# Substitutions in a minibinder against a DUF5071 domain-containing protein

The target is a DUF5071 domain-containing protein from the Rhizobium/Agrobacterium group.

Target sequence: MSELVSFDGDEMRLPEDKFDLDAVAQLAAAGFPAIAPVLDDLVVWVADGNWPVATPVADLLVSTGTGAIPALRQVLQGSDAIHQYFMLLLVANRLPPDTAAALRGDLERLATKPTTDQIREGVSELAENILQKRGN

Starting binder sequence: SKAAEYLAQLQRLADLLDDLSISQRKRQARRMLSALREFIKPTGVEIDEEIKAFIDFLEYLISEQQ

Backbone model:
């Protein structure tokens, strides 16, 4: 559902569908911390990295620094392996080392104790890859 | 254009796949190809040389042996 939020005469809203690039541009213009209240809603648009909105939303999430960590962890602790794969690939993989340190426990769990779905979807391999890049 | 921007986004995604295993790159290349075709067909966007080259690249990844 799209909801208008005004700030100093500017409007922002959540995307209405996977093609709604205008909504993502408005959120990017508002920036962090103005978008903080909607970060949990934004992560859903990275559920398929191939959606037109996914990369711009991922860019926005990376730009928040530590602001997106709680929303990212919620996805990584959930049950949707495809969503987890793209959150790792498009967001976690691109975070600065200091920010990514907050995810080390989640990455270690995904790498060493994956579910069958997480293995099949490449989540465990990607988590291990991210850990190795940061450990080396 | 929207098509050019989308193609650029998919190319960025493909670049992130370079460090993954062959099997994972093939899986993601298949997903990308499906998404690109789903985008092209309903929008009626013309398949130019850049789109065609990217499709060929994805098909190469899908067929990659080692």
């Amino acid at each position: 559902m799209s909801e208008l939020v005004s700030f100093d005469g500017d409007e922002m809203r959540l995307p209405e569908d996977k093609f709604d690039l205008d909504a993502v541009a408005q959120l990017a213009a508002a920036g962090f911390p103005a978008i903080a209240p909607v970060l949990d809603d934004l992560v859903v648009w990275v559920a398929d990295g191939n959606w037109p909105v996914a990369t711009p939303v991922a860019d926005l999430l990376v730009s928040t620094g530590t602001g997106a960590i709680p929303a990212l962890r919620q996805v990584l602790q959930g049950s949707d392996a495809i969503h987890q794969y793209f959150m790792l690939l498009l967001v976690a993989n691109r975070l600065p080392p200091d920010t990514a340190a907050a995810l080390r426990g989640d990455l270690e769990r995904l790498a060493t104790k994956p579910t069958t779905d997480q293995i099949r979807e490449g989540v465990s391999e990607l988590a291990e890859n991210i850990l190795q890049k940061r450990g080396n | 254009s929207k098509a050019a921007e989308y193609l650029a986004q998919l190319q960025r995604l493909a670049d992130l796949l370079d460090d993954l295993s062959i099997s994972q790159r093939k899986r993601q290349a298949r997903r990308m190809l499906s998404a690109l075709r789903e985008f092209i067909k309903p929008t009626g966007v013309e398949i130019d040389e850049e789109i065609k080259a990217f499709i060929d690249f994805l098909e190469y990844l899908i067929s990659e042996q080692q």

Every structure and binding outcome here is a computational prediction, and none comes from a measurement.

## A35S

Would the A35S variant be expected to bind less well than the starting design?

Yes, it is predicted to bind less well. Ala35, in the binder's second helix, rests against Asn50 in a target loop, and serine keeps that contact. Its hydroxyl finds no hydrogen bond with the target, so the cost may come from tucking an unpaired polar group into the interface, or from serine's lower preference for helices. The starting design remains the running best.

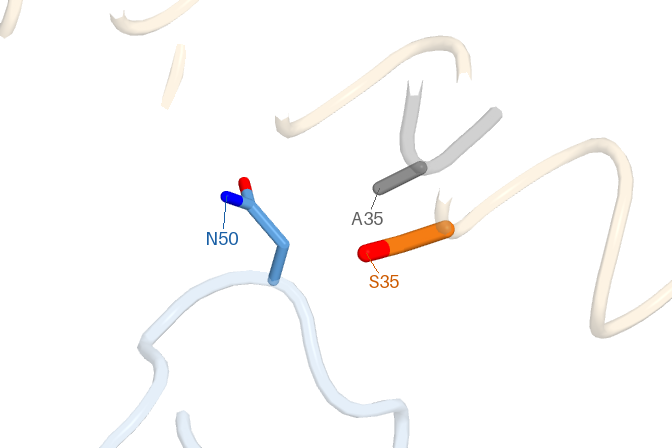
A35S beside target Asn50, with the old side chain in gray, the new one in orange and target residues in blue. These views use one predicted model apiece and draw its polar contacts as dashes; a bond that most other predictions lack is treated as absent in the text.

## L20M

Does predicted binding drop with L20M?

No, it climbs sharply. Leu20 lies in the loop between the binder's first two helices and only grazes target Tyr85, Glu125 and Leu126. Methionine grazes just Tyr85. Elsewhere, binder Gln9 leaves target Pro56, and binder Arg12 loses both its salt bridge to target Asp59 and its unfavorable closeness to target Arg94.

These contacts do not explain so large a gain, though a flexible, unbranched side chain may let the loop settle more comfortably. L20M is carried forward in the new running best.

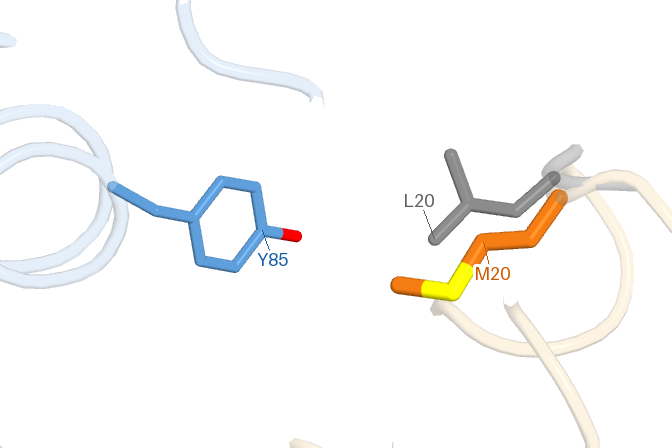
L20M near target Tyr85, with the old binder laid onto the new pose.

## Q28H

Is the Q28H variant predicted to bind the target more strongly?

No, it appears comparable. Gln28, in the binder's second helix, makes light contact with target Tyr85, Phe86 and Glu121. Histidine sits more firmly against Tyr85, as a flat ring can against an aromatic neighbor, and binder Gln24 gains a hydrogen bond to the backbone of target Arg120. The added contacts bring no net benefit, and Gln28 stays.

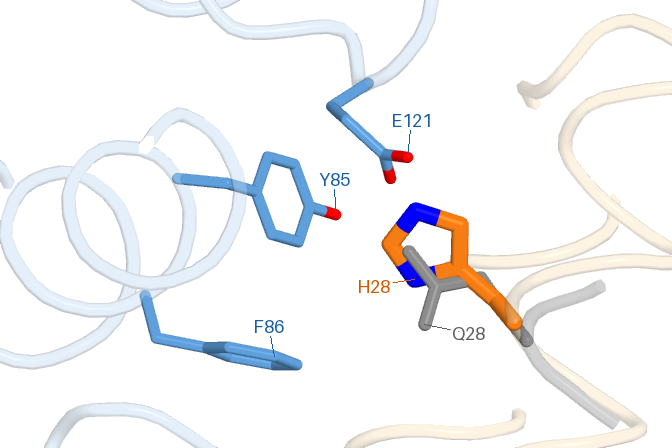
Q28H with target Tyr85, Phe86 and Glu121.

## Q9I/M32I

Going by predicted binding, would I regret ordering Q9I/M32I?

Probably, since modelled binding gets worse. Gln9, in the binder's first helix, hydrogen-bonds to the backbone of target Gly49 and Trp51 and lies against Thr55. Isoleucine contacts target Thr55 and Pro56 but cannot form those bonds. In the binder's second helix, Met32 packs against target Asn50, which Ile32 hardly reaches.

Binder Glu38 also loses its salt bridge to target Lys18, while binder Arg12 regains the one to target Asp59. The missing backbone bonds are a plausible cause, but this variant cannot separate the two substitutions. Neither is kept.

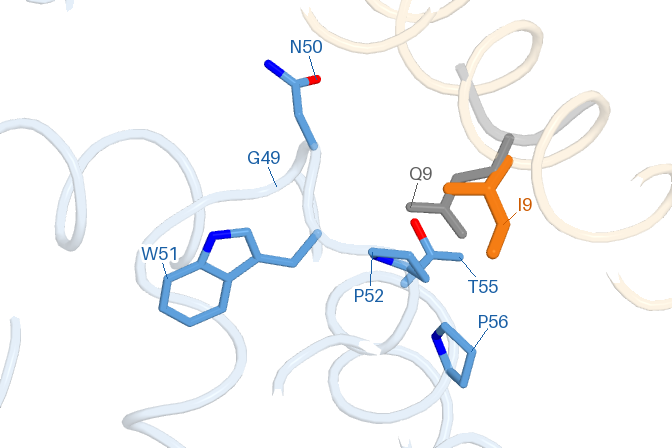
Q9I with target Gly49, Asn50, Trp51, Pro52, Thr55 and Pro56.

## R27N

Does R27N bring about stronger computed binding than the running best?

No, computed binding weakens greatly. Arg27 extends from the binder's second helix to lie along target Arg120 and hydrogen-bond to its backbone, despite their like charges. The much shorter asparagine makes no lasting contact with the target, and a new hydrogen bond from binder Gln28 to target Asn50 does not compensate. Arginine's reach seems to matter, and its charge may suit the neighboring target Glu121. Arg27 stays.

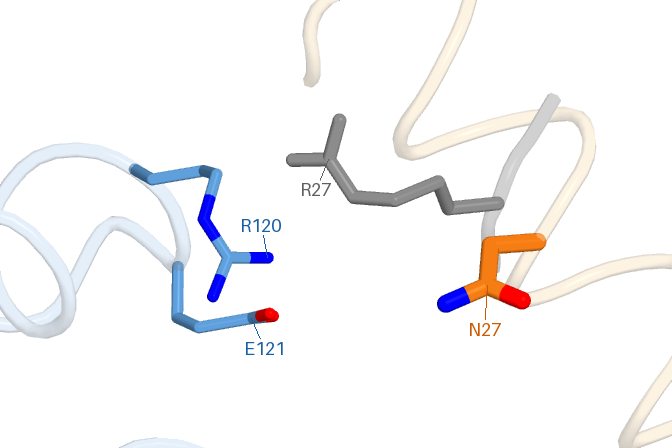
R27N with target Arg120 and Glu121.

## Y6H

Is Y6H predicted to strengthen or weaken binding to the target?

It is predicted to weaken it, by a wide margin. Tyr6, in the binder's first helix, hydrogen-bonds to the backbone of target Asn50 and rests on Pro52. Histidine does both as well, but binder Leu13 and Met32 come away from target Asn50, and binder Arg31 from target Ile82. One reading is that a smaller ring keeps its own contacts only by shifting the rest of the binder. Tyr6 is retained.

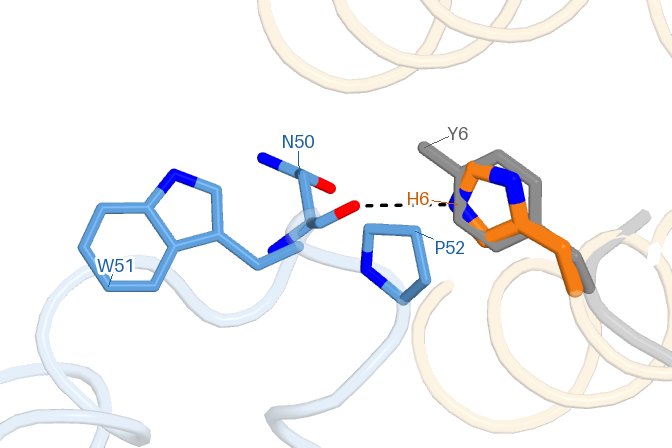
Y6H with target Asn50, Trp51 and Pro52.

## Y6K/F39L

Would the Y6K/F39L variant be expected to bind less well than the running best?

Yes, far less well, and the prediction yields no reliable bound arrangement. In the running best, binder Tyr6 engages target Asn50 and Pro52, while Phe39 in the binder's second helix lies against Phe19 in another target loop. Both aromatic rings go at once, which plausibly strips this end of the interface of its flat packing surfaces. The new contacts cannot be trusted, and neither substitution can be singled out. Both are dropped.

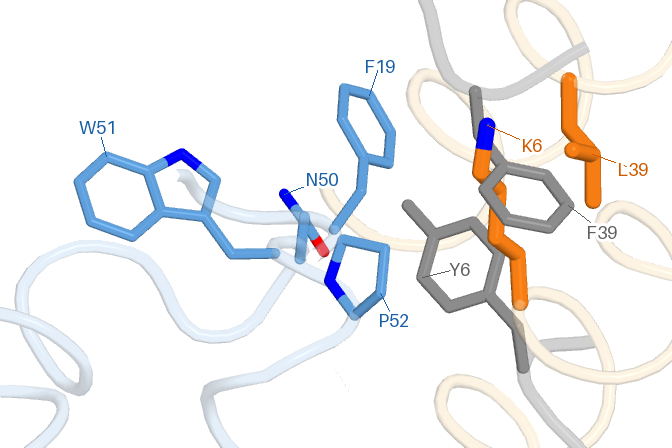
Y6K/F39L with target Phe19, Asn50, Trp51 and Pro52.

## M32Q

With M32Q, does modelled binding to the target drop?

Yes, it drops steeply. Binder Met32 packs against target Asn50, and glutamine keeps that packing while adding a hydrogen bond to the same residue. Binder Leu13 and Leu17 gain contacts with target Phe86 and Tyr85 respectively, while binder Arg27 stops packing along target Arg120.

The contacts alone do not account for the loss. An amide must shed water to enter an interface, and the new bond may not repay that cost where a nonpolar side chain sat. Met32 stays.

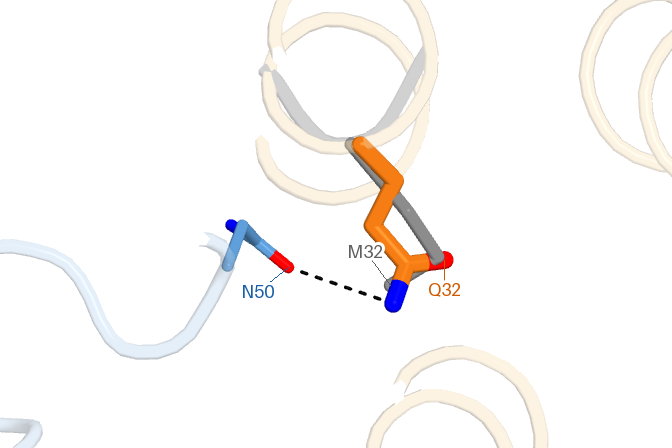
M32Q beside target Asn50.

## R27N/Q28I

Is the R27N/Q28I variant predicted to bind more strongly?

No, it appears to bind much more weakly, with no dependable placement on the target. The pair removes binder Arg27, which reaches target Arg120, and puts a branched, nonpolar residue where binder Gln28 skims target Tyr85, Phe86 and Glu121. R27N was already very costly alone and could be enough to explain this result. Isoleucine does not rescue it, but its own effect is unknown. The running best is unchanged.

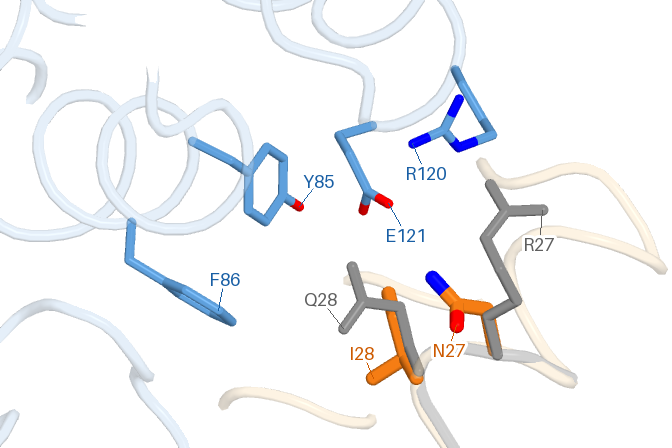
R27N/Q28I with target Tyr85, Phe86, Arg120 and Glu121, the variant laid onto the earlier design's pose.

## K2E

Is K2E an order I would regret, as far as predicted binding goes?

Not really, as predicted binding is about the same. Lys2, at the start of the binder's first helix, forms a salt bridge with target Asp22. Reversing the charge removes it, and the glutamate rests against target Leu21 instead. A salt bridge near a chain end is probably well exposed to water and worth little. With nothing gained, Lys2 stays.

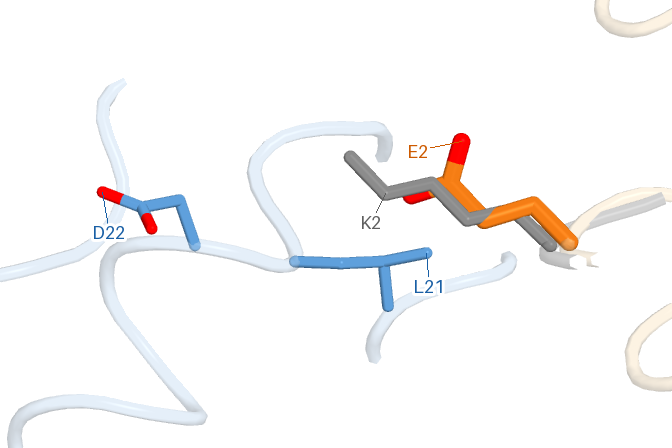
K2E with target Leu21 and Asp22.

## Y6W

Should Y6W give stronger binding than the running best?

No, modelled binding becomes far weaker. Like tyrosine, tryptophan at binder position 6 hydrogen-bonds to the backbone of target Asn50 and lies on Pro52. Binder Phe39 gains contacts with target Lys18 and Trp51, but binder Leu13 leaves target Asn50 and the salt bridge from binder Glu38 to target Lys18 breaks.

A larger ring and a smaller one have now both fared badly while keeping the same local contacts. This suggests that tyrosine's particular shape sets the right spacing from the target loop, and Tyr6 stays.

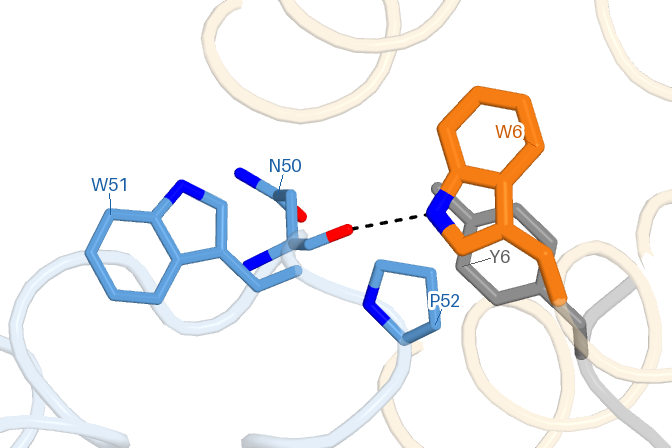
Y6W with target Asn50, Trp51 and Pro52.

## L13I

Does the prediction have L13I strengthening or weakening binding?

It has binding weakening. Leu13, in the binder's first helix, packs against target Asn50, whereas isoleucine only brushes target Gly49, Asn50, Thr55, Leu89 and Leu90. The two side chains are the same size, but isoleucine branches closer to the backbone and probably fills this space less well. Binder Arg12 again pairs with target Asp59 and nears target Arg94, without making up the loss. Leu13 is retained.

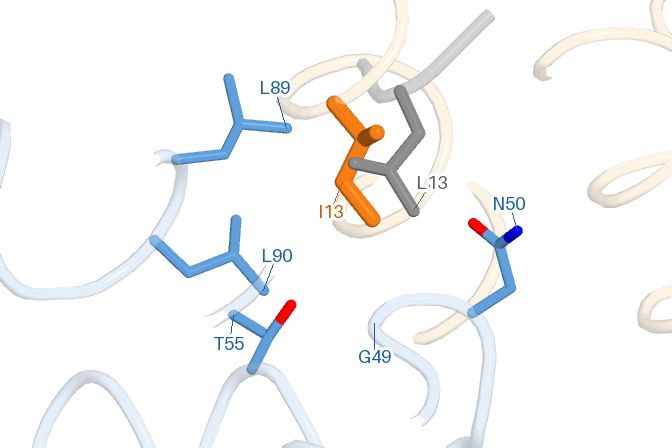
L13I with target Gly49, Asn50, Thr55, Leu89 and Leu90.

## R27W

Would the R27W variant be predicted to bind less well than the running best?

Yes, much less well. Binder position 27 gives up its packing and backbone hydrogen bond with target Arg120, and tryptophan instead lies against target Glu121 and hydrogen-bonds to it. Binder Asp19 and Met20 gain contacts with target Asn129 and Glu125 respectively, but binder Leu13 and Met32 lose hold of target Asn50.

Taken with R27N, this suggests that neither polarity nor bulk replaces a long, flexible, positively charged side chain. Arg27 stays.

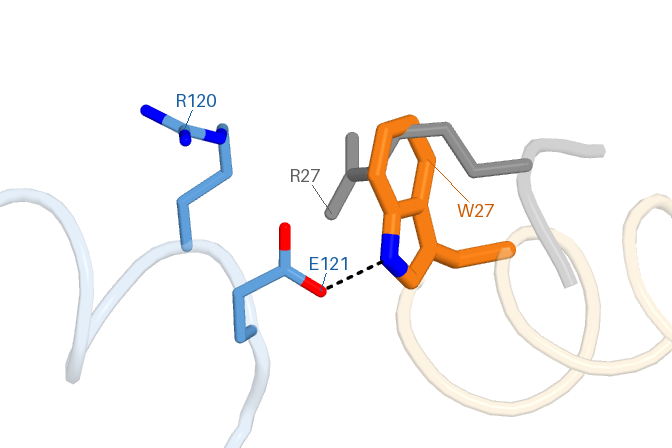
R27W with target Arg120 and Glu121.

## Q9S

Does computed binding fall with Q9S?

Yes, it falls a long way. Serine at binder position 9 still touches target Thr55 but loses glutamine's hydrogen bonds to the backbone of target Gly49 and Trp51. Binder Arg27 also loses its bond to the backbone of target Arg120. Serine is polar but probably too short to reach the loop. Both replacements of Gln9 forfeit the loop bonds, which supports a need for its long amide side chain. Gln9 stays.

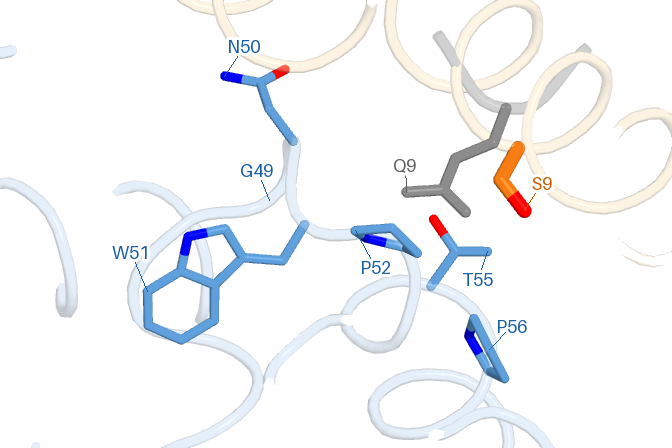
Q9S with target Gly49, Asn50, Trp51, Pro52, Thr55 and Pro56.

## Q24V

Is the Q24V variant predicted to hold the target more strongly?

Yes, it appears to bind more strongly. Gln24, early in the binder's second helix, only skims target Arg120, Glu121 and Gly122. Valine packs against target Tyr85 and Gly122, and binder Met20 now settles onto target Gly122 and Glu125. Glycine has no side chain, so a compact nonpolar group may nestle close there.

Binder Leu13 moves from target Asn50 to Leu90, and binder Arg27 loses its bond to the backbone of target Arg120, so neither contact seems essential by itself. Q24V joins L20M in the running best.

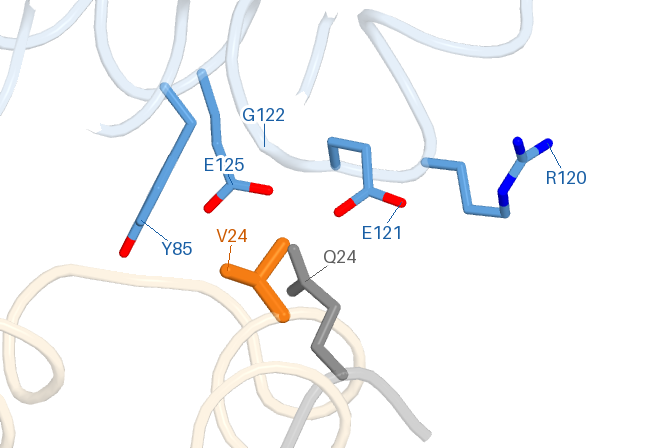
Q24V with target Tyr85, Arg120, Glu121, Gly122 and Glu125.

## F39Y/P42K

On the modelled binding alone, would I regret ordering F39Y/P42K?

No, modelled binding improves. Both positions lie in the binder's second helix. Phe39 touches target Phe19 and Pro52 only lightly in the running best, and tyrosine packs against both. Pro42 has no steady contact with the target, whereas lysine lies against Phe19.

Lysine's hydrocarbon stem can cover an aromatic ring, and removing proline may also steady the helix. Neither substitution is tested alone, so the credit belongs to the pair, and both are carried forward.

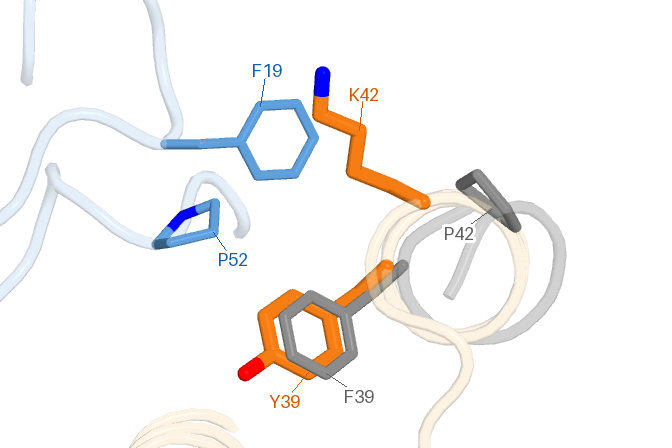
F39Y/P42K with target Phe19 and Pro52.

## M32I

Does M32I lead to stronger predicted binding than the running best?

No, predicted binding roughly matches it. Isoleucine at binder position 32 only grazes target Asn50, where methionine packs against it. Binder Gln9 gains a hydrogen bond to the backbone of target Gly49, while binder Leu13, Arg27 and Tyr39 lose packing with target Gly49, Glu121 and Phe19 respectively.

Since isoleucine is tolerated and glutamine was not, nonpolar character may matter more here than close contact with Asn50. The result also points to Q9I as the likelier liability in Q9I/M32I, although the rest of the binder has changed since then. Met32 stays.

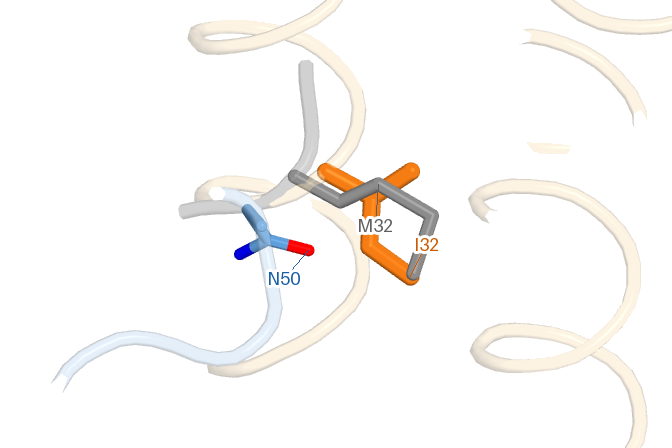
M32I beside target Asn50.

## The resulting design

The best design overall carries L20M/Q24V/F39Y/P42K. It is predicted to bind far better than the starting design, and its interface is modelled with confidence.

Final binder sequence: SKAAEYLAQLQRLADLLDDMSISVRKRQARRMLSALREYIKKTGVEIDEEIKAFIDFLEYLISEQQ

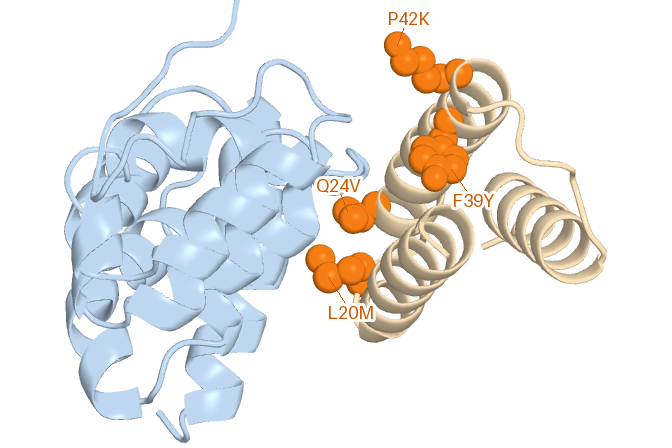
The whole final complex, with the target in pale blue, the binder in pale orange and the side chains that differ from the start as orange spheres.

## What this target wants from a binder

The predictions favor a close fit around the target loop from Gly49 to Pro52. Binder Tyr6 and Gln9 hydrogen-bond to its backbone, while binder Leu10, Leu13, Met32 and Ala35 surround target Asn50. The preferred side chains are tyrosine at position 6, a long amide at 9, leucine at 13, a nonpolar residue at 32 and alanine at 35.

Along the target's Arg120 to Leu126 stretch, the predictions favor methionine at binder position 20, a compact valine at 24 over target Gly122, and arginine at 27. In the final model, binder Arg27 and Arg31 both form salt bridges with target Glu121, and binder Ser21 hydrogen-bonds to target Glu125. At target Phe19, the favored cover is binder Tyr39 and Lys42 together. Binder positions 2 and 28 each tolerate the single substitution tried alone there.

The predictions disfavor changing the ring at binder position 6, losing the backbone bonds at 9, moving the branch at 13, replacing arginine at 27, and introducing polar groups at 32 or 35. An extra hydrogen bond or salt bridge is a poor guide by itself, since several variants gain one and are still predicted to bind worse.